Nanobody mutations at the surface of a yeast ferroxidase

The target was a ferroxidase from the yeast family Saccharomycetaceae, or possibly one domain of it. The binding site spanned several strands, an adjoining loop and the edge of a helix, and the binder was a 120-residue nanobody. All structures and binding effects here were computed, and experiments would be needed to confirm them.

Target sequence: MRAPPELAQLTPQAYHKQADEFLNDLLDRLEALGDERPDIIADSEYSQGVLTLSVPALGTYVINKQPPNKQIWLSSPVSGPNRYDLIDGEWVSLRDGSRLMAVLSRELGRALDNPDYAL

Starting nanobody: QVQLQESGGGLVQAGGSLRLSCAASGSTSSINYMGWYRQAPGKEREQVAGINNIGYTYYADSVKGRFTISRDNDTVYLQMNSLKPEDTAVYYCAAFDLSLFLAGDGFAYWGQGTQVTVSS

Predicted starting complex, target first:
Amino acid sequence: MRAPPELAQLTPQAYHKQADEFLNDLLDRLEALGDERPDIIADSEYSQGVLTLSVPALGTYVINKQPPNKQIWLSSPVSGPNRYDLIDGEWVSLRDGSRLMAVLSRELGRALDNPDYAL
Amino acid sequence: QVQLQESGGGLVQAGGSLRLSCAASGSTSSINYMGWYRQAPGKEREQVAGINNIGYTYYADSVKGRFTISRDNDTVYLQMNSLKPEDTAVYYCAAFDLSLFLAGDGFAYWGQGTQVTVSS
């Protein structure tokens, strides 16, 4: 699937704002989960465009900004690498149509033994 | 560097089975995720299955219950059962070092692919 035309018009400034807002919001949710379930989330940190998430039962996630492509990239110890574009306010994989937040919710749900888990 | 060699593709009738193998060689110590991907004519390449170093597996919804990924050292396998014509594609093995922040096509190793054709 090719990127929609609106992705070609995203400015670097808007990209950084949207990506940082998403990753900071994600970090807040992961920290809340880690406070509630420290057995599941060992550590989460967002620094200089890179979010790292340590989940002992699954492995380590790396979720980072990719400014040249205006993307967010995921290295999941469960589903492997994927790339996400900003489409209508959501970070979406053009490879498989998945939403980044949904992928993370589903995979963490496996560790939580909760198939309905949502971040 | 890492070299990947796929084998086991071919022609099979619907309902049949195939087992794909992918042997990794070279500097494999940093590889911590391996997977199978496929590309049908006119479609984007899609992930079929994946496996990490601790044995966690991933499957696309379209193949769950029919395909099984497994790993023995530096060889990864894909057992494909109950094959359907829509499974027809070139299947690629891939290997990744997920510890790199810039994971992408340039940091992945890919095999040359093996054709799987499922006839009705």

Numbering ran sequentially along each chain, without an antibody scheme. In the starting model, the nanobody's CDR1 lay against target loop residues P77 to G80, and its framework residue Q47 hydrogen-bonded to the backbone of target S79. CDR2 met the same loop, along with target L58 and the helical R110, while CDR3 reached target S75, G80 and P81. Each design was made from the current lead, the best so far, and compared with it.

1. The first design changed Y to F at position 58 in CDR2 and A to Y at position 103 in CDR3. The old tyrosine packed on target V78 and S79, while the alanine had no steady contact. The pair was predicted to bind more tightly and became the current lead. F58 kept the same packing, Y103 found no steady partner, and the binder's F101 gained contact with target R83. The hydroxyl at 58 seemed dispensable, but neither mutation could be credited alone.

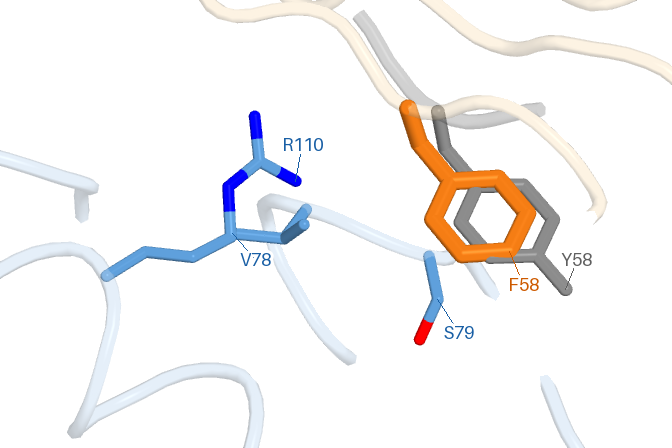
Y58F beside target V78, S79 and R110, with the old side chain gray, the new one orange and target residues blue. Throughout, dashed lines are the polar contacts of just the one model drawn; some don't hold up in repeat predictions, and the text doesn't count them.

2. Next came Y to E at position 56 in CDR2, where tyrosine packed on target L58, V78 and R110 and hydrogen-bonded to that arginine. Predicted binding tightened, and the mutation was carried forward. Glutamate still touched target L58 and formed a salt bridge with R110, while the binder's F101 picked up target S75. Pairing opposite charges probably outweighed the lost aromatic packing.

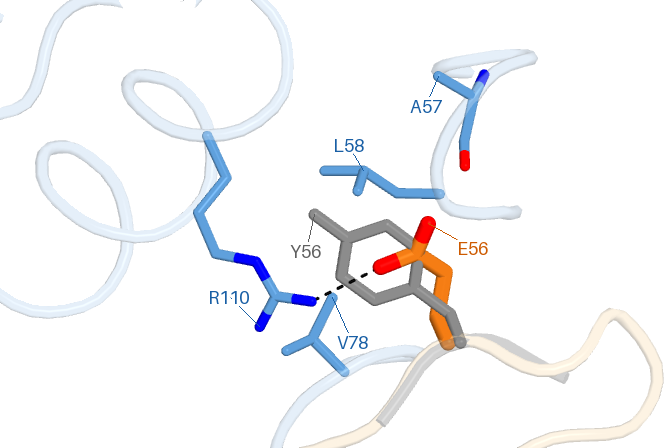
Y56E with target A57, L58, V78 and R110.

3. In CDR1, Y became F at position 33. The tyrosine lay along target P77 to G80 and hydrogen-bonded to the backbone of V78 and G80. This design was predicted to bind about as tightly as the current lead, which stayed in place. Phenylalanine preserved the packing without those hydrogen bonds, suggesting that the ring mattered more than its hydroxyl.

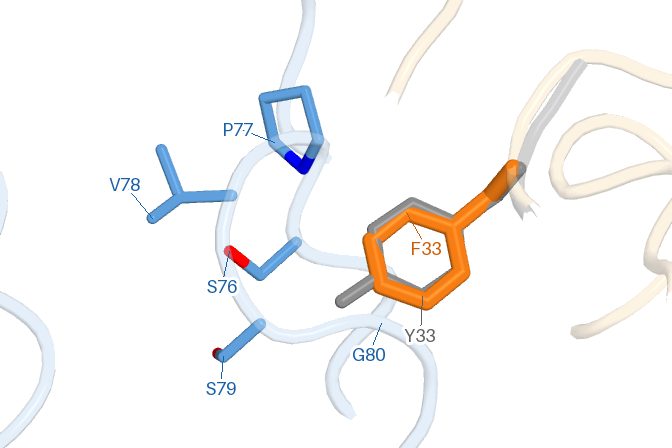
Y33F against the target loop from S76 to G80.

4. This design combined Y to M at position 33 with G to K at position 104 in CDR3. The tyrosine covered the target loop, whereas the glycine only grazed target W73. Much weaker binding was predicted, and the model could not place the nanobody reliably. Flexible methionine may have been a poor substitute for a flat ring, though the lysine could also have contributed.

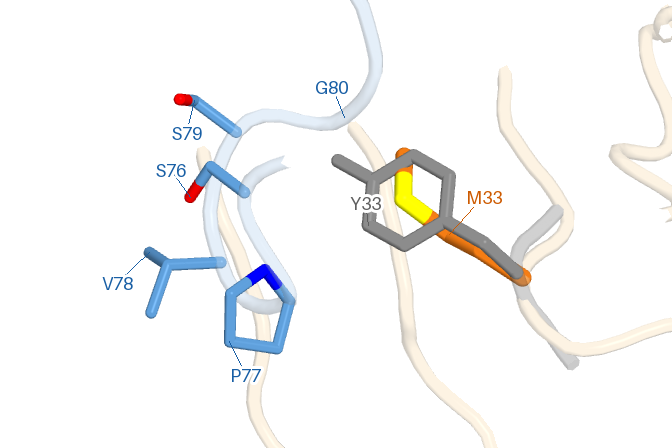
Y33M, laid onto the earlier design's pose, with target S76 to G80.

5. Two leucines were introduced, T to L at position 57 in CDR2 and G to L at position 104. The threonine's backbone hydrogen-bonded to target R110, and the glycine brushed target W73. The design was predicted to bind more weakly. L57 retained the backbone bond, and L104 made no lasting contact. The added hydrophobic bulk apparently found nothing to pack against, but the cost could not be assigned to either position.

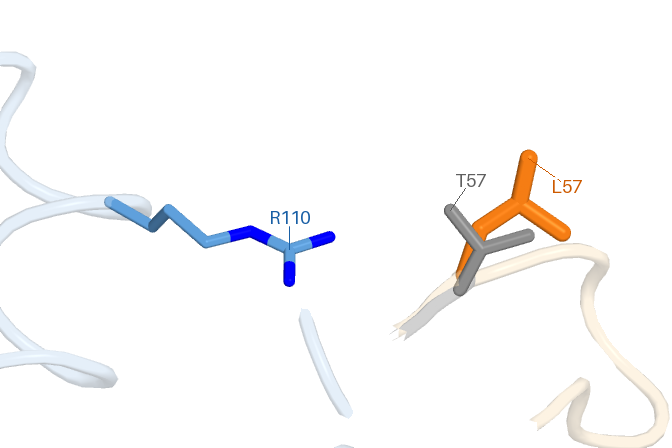
T57L next to target R110.

6. In CDR3, L became V at position 98. Leucine packed on target G80 and P81, and its backbone hydrogen-bonded to target S75. Predicted binding fell sharply, and no dependable arrangement of the complex emerged. Valine is shorter and branches closer to the backbone, so it may have been unable to fill the same space.

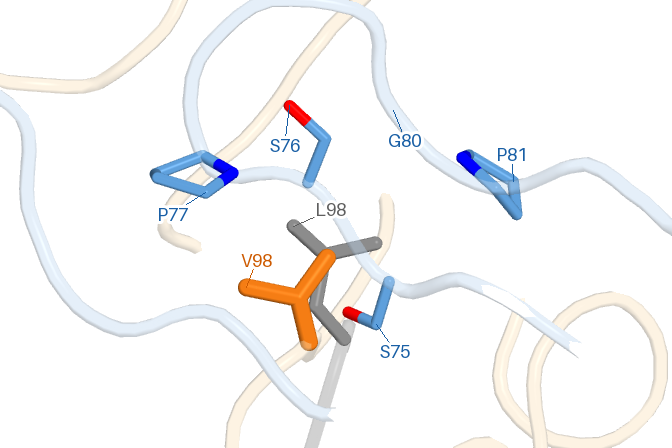
L98V with target S75, S76, P77, G80 and P81.

7. Farther along CDR3, the mutation was L to Q at position 102, whose backbone had hydrogen-bonded to target Q66. This design was predicted to bind more tightly and took over as the current lead. Glutamine packed on target V62 and N64 in place of the earlier bond. Its methylene groups and polar amide plausibly suited a strand surface that mixed hydrophobic and polar side chains.

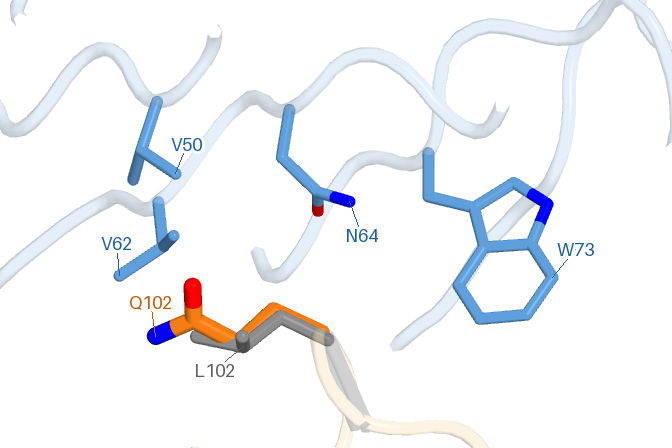
L102Q near target V50, V62, N64 and W73.

8. The same residue then went from Q to I at position 102, replacing the glutamine that rested on target V62 and N64. The prediction was for weaker binding, so glutamine stayed. Isoleucine touched target V50 and N64, and the binder's N52 gained packing on target P77. With both leucine and isoleucine trailing glutamine, this spot appeared to prefer a polar tip to a branched hydrocarbon.

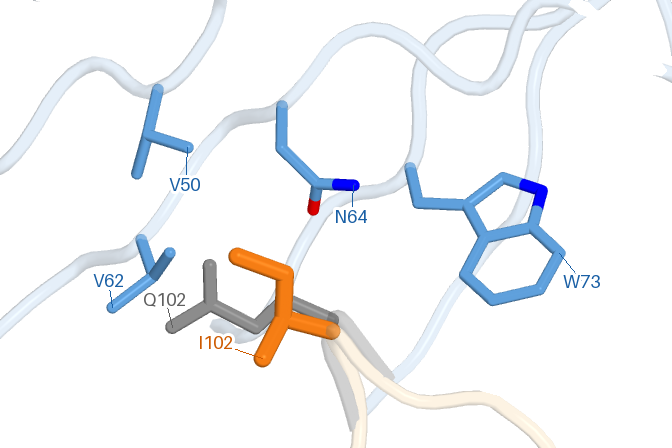
Q102I near target V50, V62, N64 and W73.

9. Another design changed L to T at position 98, where leucine sat against target G80 and P81 and made a backbone bond to S75. It was predicted to bind far more weakly. Threonine kept the bond but lost the packing, and the binder's Q102 lost target V62. Taken with the valine result, this suggested that the position needed leucine's reach and shape.

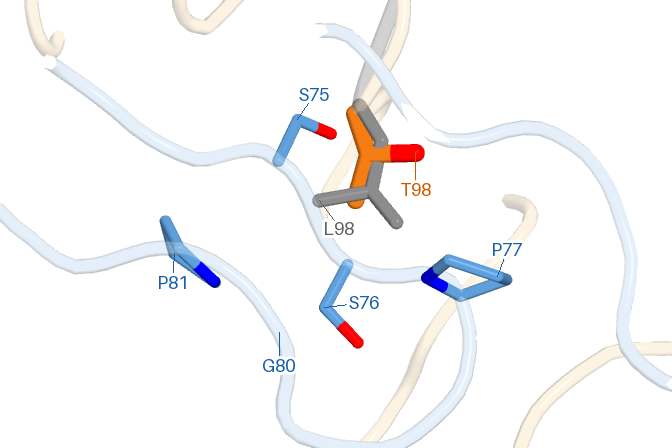
L98T with target S75, S76, P77, G80 and P81.

10. Here Y to I at position 33 was paired with I to T at position 54 in CDR2. The tyrosine lined target P77 to G80, and the isoleucine packed on target L58. Together they were predicted to weaken binding greatly, and the nanobody's placement became uncertain. Losing the ring, losing hydrophobic cover for target L58, or both could have been responsible.

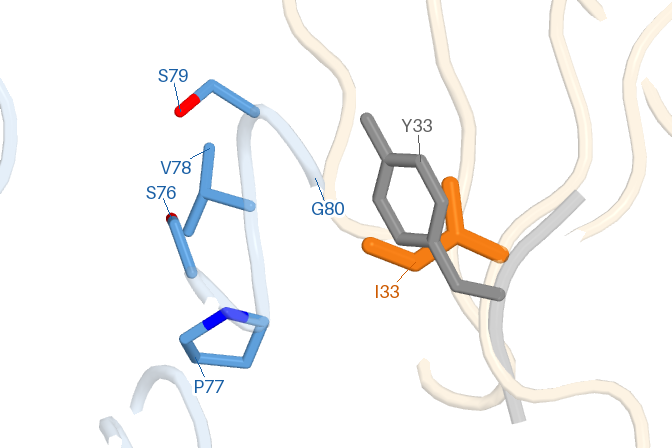
Y33I beside target S76 to G80.

11. The next mutations were Y to R at position 33 and F to Q at position 96 in CDR3. The original rings packed on target P77 to G80 and on P81, respectively. This nanobody was predicted to bind much more weakly, with no trustworthy model of the complex. Aromatic rings often stack well on proline, and two flexible polar side chains probably replaced that packing poorly, although their effects were not separated.

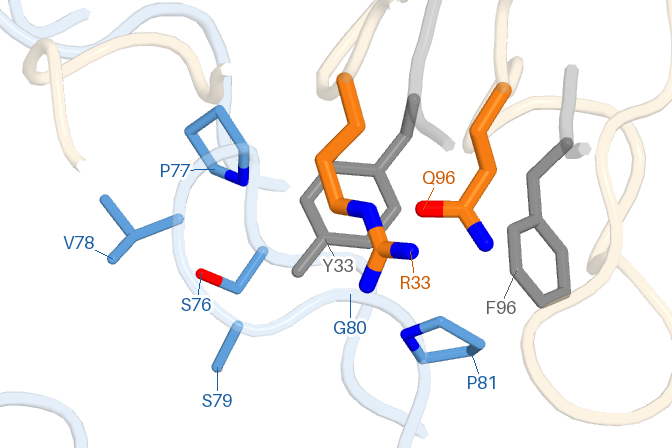
Y33R and F96Q with target S76 to P81.

12. A single mutation, F to L at position 96, replaced the ring that rested on target P81. A large loss of binding was predicted. The nanobody shifted, leaving leucine just skimming target I87. The binder's Y33 lost its packing on target S79 and its bond to G80, and Q47 lost its bond to S79. Hydrophobicity alone seemed insufficient, and the ring may have helped seat the whole interface.

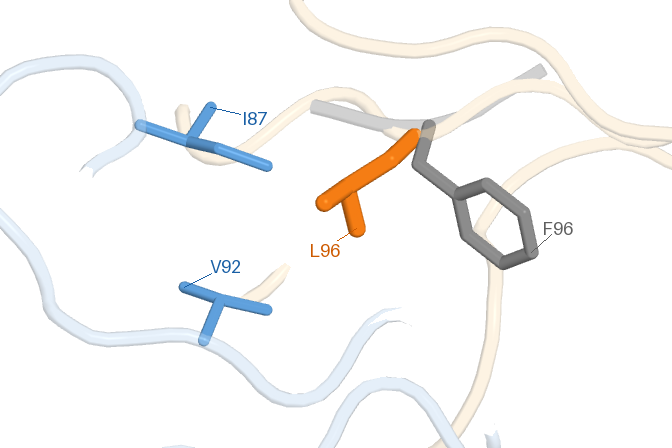
F96L near target I87 and V92, with the old binder laid onto the new pose.

13. Toward the end of CDR3, F became P at position 107. The phenylalanine made only glancing contact with target R83. The design was predicted to bind far more weakly, and its position on the target could not be established. So slight a contact did not explain this. Proline may have distorted the loop, or the ring may have supported it from within.

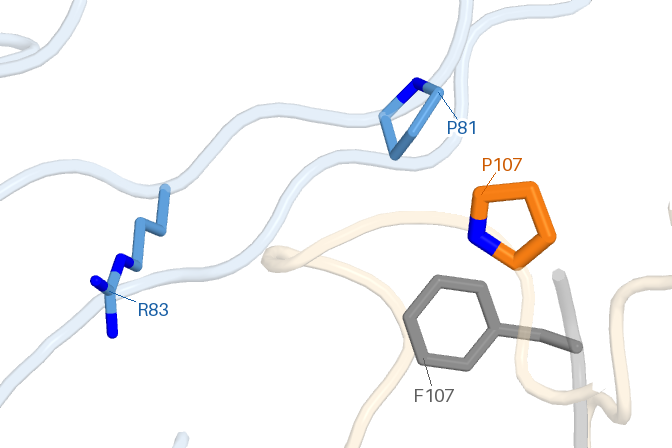
F107P with target P81 and R83.

14. This design joined Y to L at position 33 with T to D at position 57. Tyrosine had packed and hydrogen-bonded along the target loop, and threonine's backbone had bonded to target R110. Predicted binding was much weaker. Aspartate kept that bond and added a salt bridge to R110, but leucine only brushed target S76 to G80. The binder's L98 also lost target G80, and Q102 lost V62 and N64. Any benefit from the charge was probably overwhelmed by the looser packing.

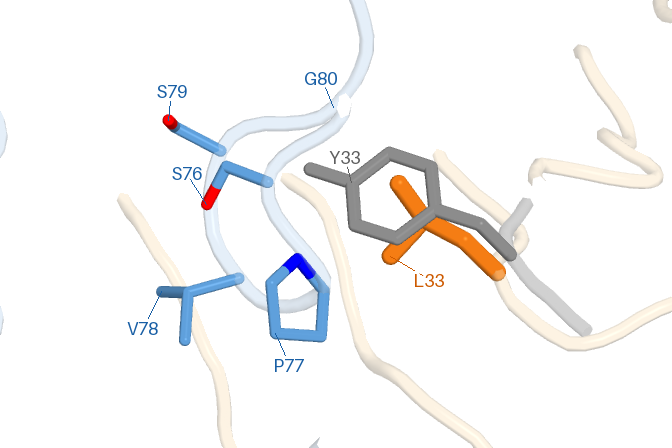
Y33L along target S76 to G80.

15. On its own came G to D at position 104, where glycine lightly touched target W73. The design was predicted to bind more weakly. Aspartate made the same faint contact, while the binder's F101 lost target N82. Since lysine and leucine here had also appeared in poorer designs, CDR3 may have relied on glycine's small size or backbone freedom.

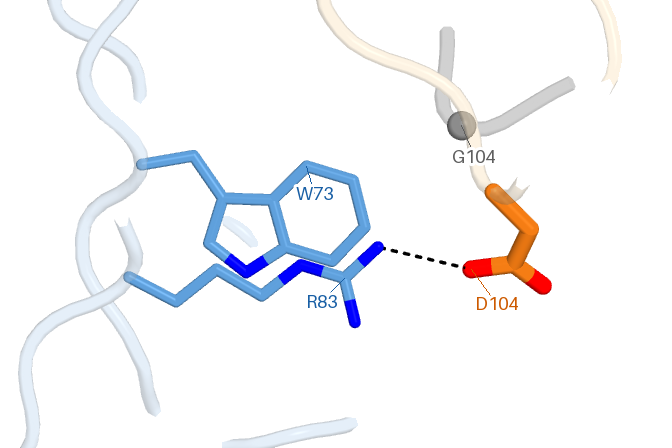
G104D with target W73 and R83.

16. Histidine went in twice, as Y to H at position 33 and L to H at position 98. The old residues together covered target P77 to P81, with leucine's backbone also bonding to S75. Binding was predicted to be far weaker, and the model settled on no credible complex. Histidine's small, polar ring may have suited neither spot, though either mutation alone might have caused the loss.

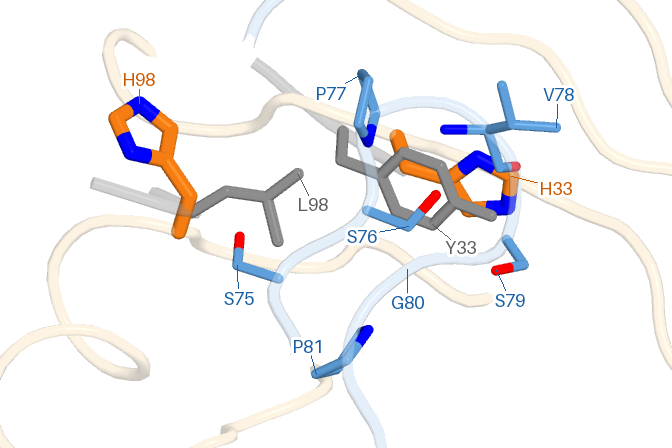
Y33H and L98H with target S75 to P81.

17. In CDR3, F became L at position 101. The phenylalanine spread across target W73 to S75 and P81 to R83. Predicted binding was essentially unchanged, and the current lead was retained. Leucine touched only target P81, and the binder's L98 traded its S75 bond and G80 contact for packing on S75. Meanwhile, the binder's Q102 reached target V50, and its D105 formed a salt bridge with target R83. These gains may have offset the losses.

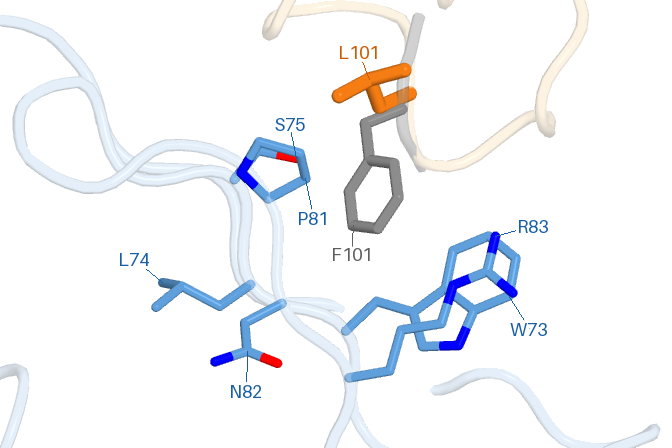
F101L with target W73 to S75 and P81 to R83.

18. This design made two CDR3 mutations, L to Y at position 98 and F to P at position 101. Leucine had contacted target S75, G80 and P81, and phenylalanine the strands around them. The pair was predicted to bind much more weakly, and no reliable binding geometry was found. Tyrosine might have crowded the site or proline bent the loop, but the two could not be distinguished.

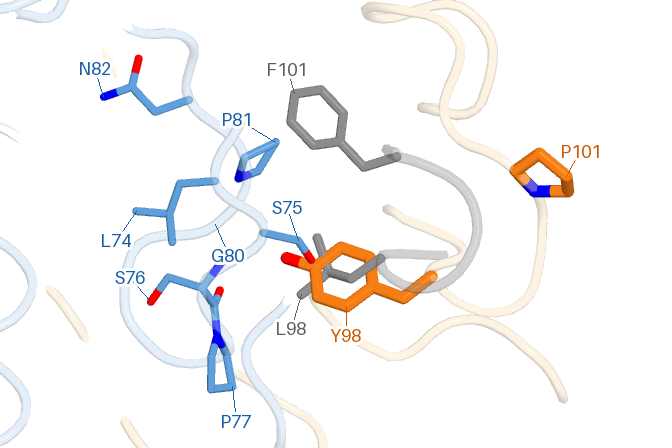
L98Y and F101P, laid onto the earlier design's pose, with target L74 to P77 and G80 to N82.

The best overall was design 7, carrying E56, F58, Q102 and Y103. It was predicted to bind far more tightly than the starting nanobody, with a confidently modelled interface.

Final nanobody: QVQLQESGGGLVQAGGSLRLSCAASGSTSSINYMGWYRQAPGKEREQVAGINNIGETFYADSVKGRFTISRDNDTVYLQMNSLKPEDTAVYYCAAFDLSLFQYGDGFAYWGQGTQVTVSS

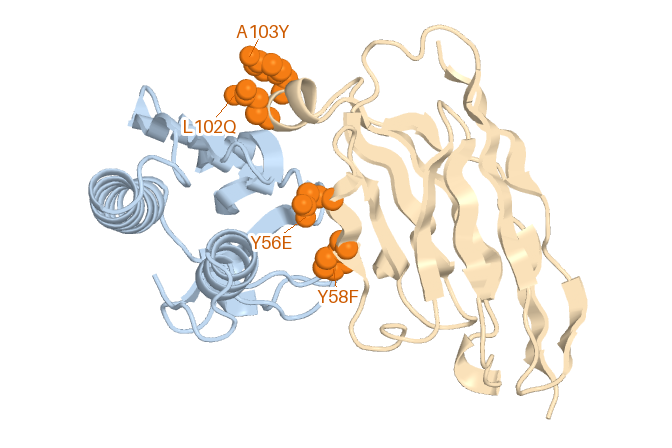
The whole final complex, with the target pale blue, the binder pale orange and side chains that differ from the start as orange spheres.

For this target, the predictions favored close packing along P77 to P81, supplied by tyrosine or phenylalanine at binder position 33, phenylalanine at 96 and leucine at 98. The binder's F58 added cover, and its Q47 and N52 hydrogen-bonded to the target backbone. Around that core, the predictions favored glutamate at binder position 56 to pair with target R110, and glutamine at 102 against target V62 and N64. Position 101 accepted leucine as well as phenylalanine.

The predictions argued against short, branched side chains at binder position 98, leucine at 96, branched hydrocarbons at 102, replacing glycine at 104 and proline at 107. Every design without tyrosine or phenylalanine at 33 also fared badly, although each carried a second mutation. Added charge was favored where it had a partner and the central packing stayed intact.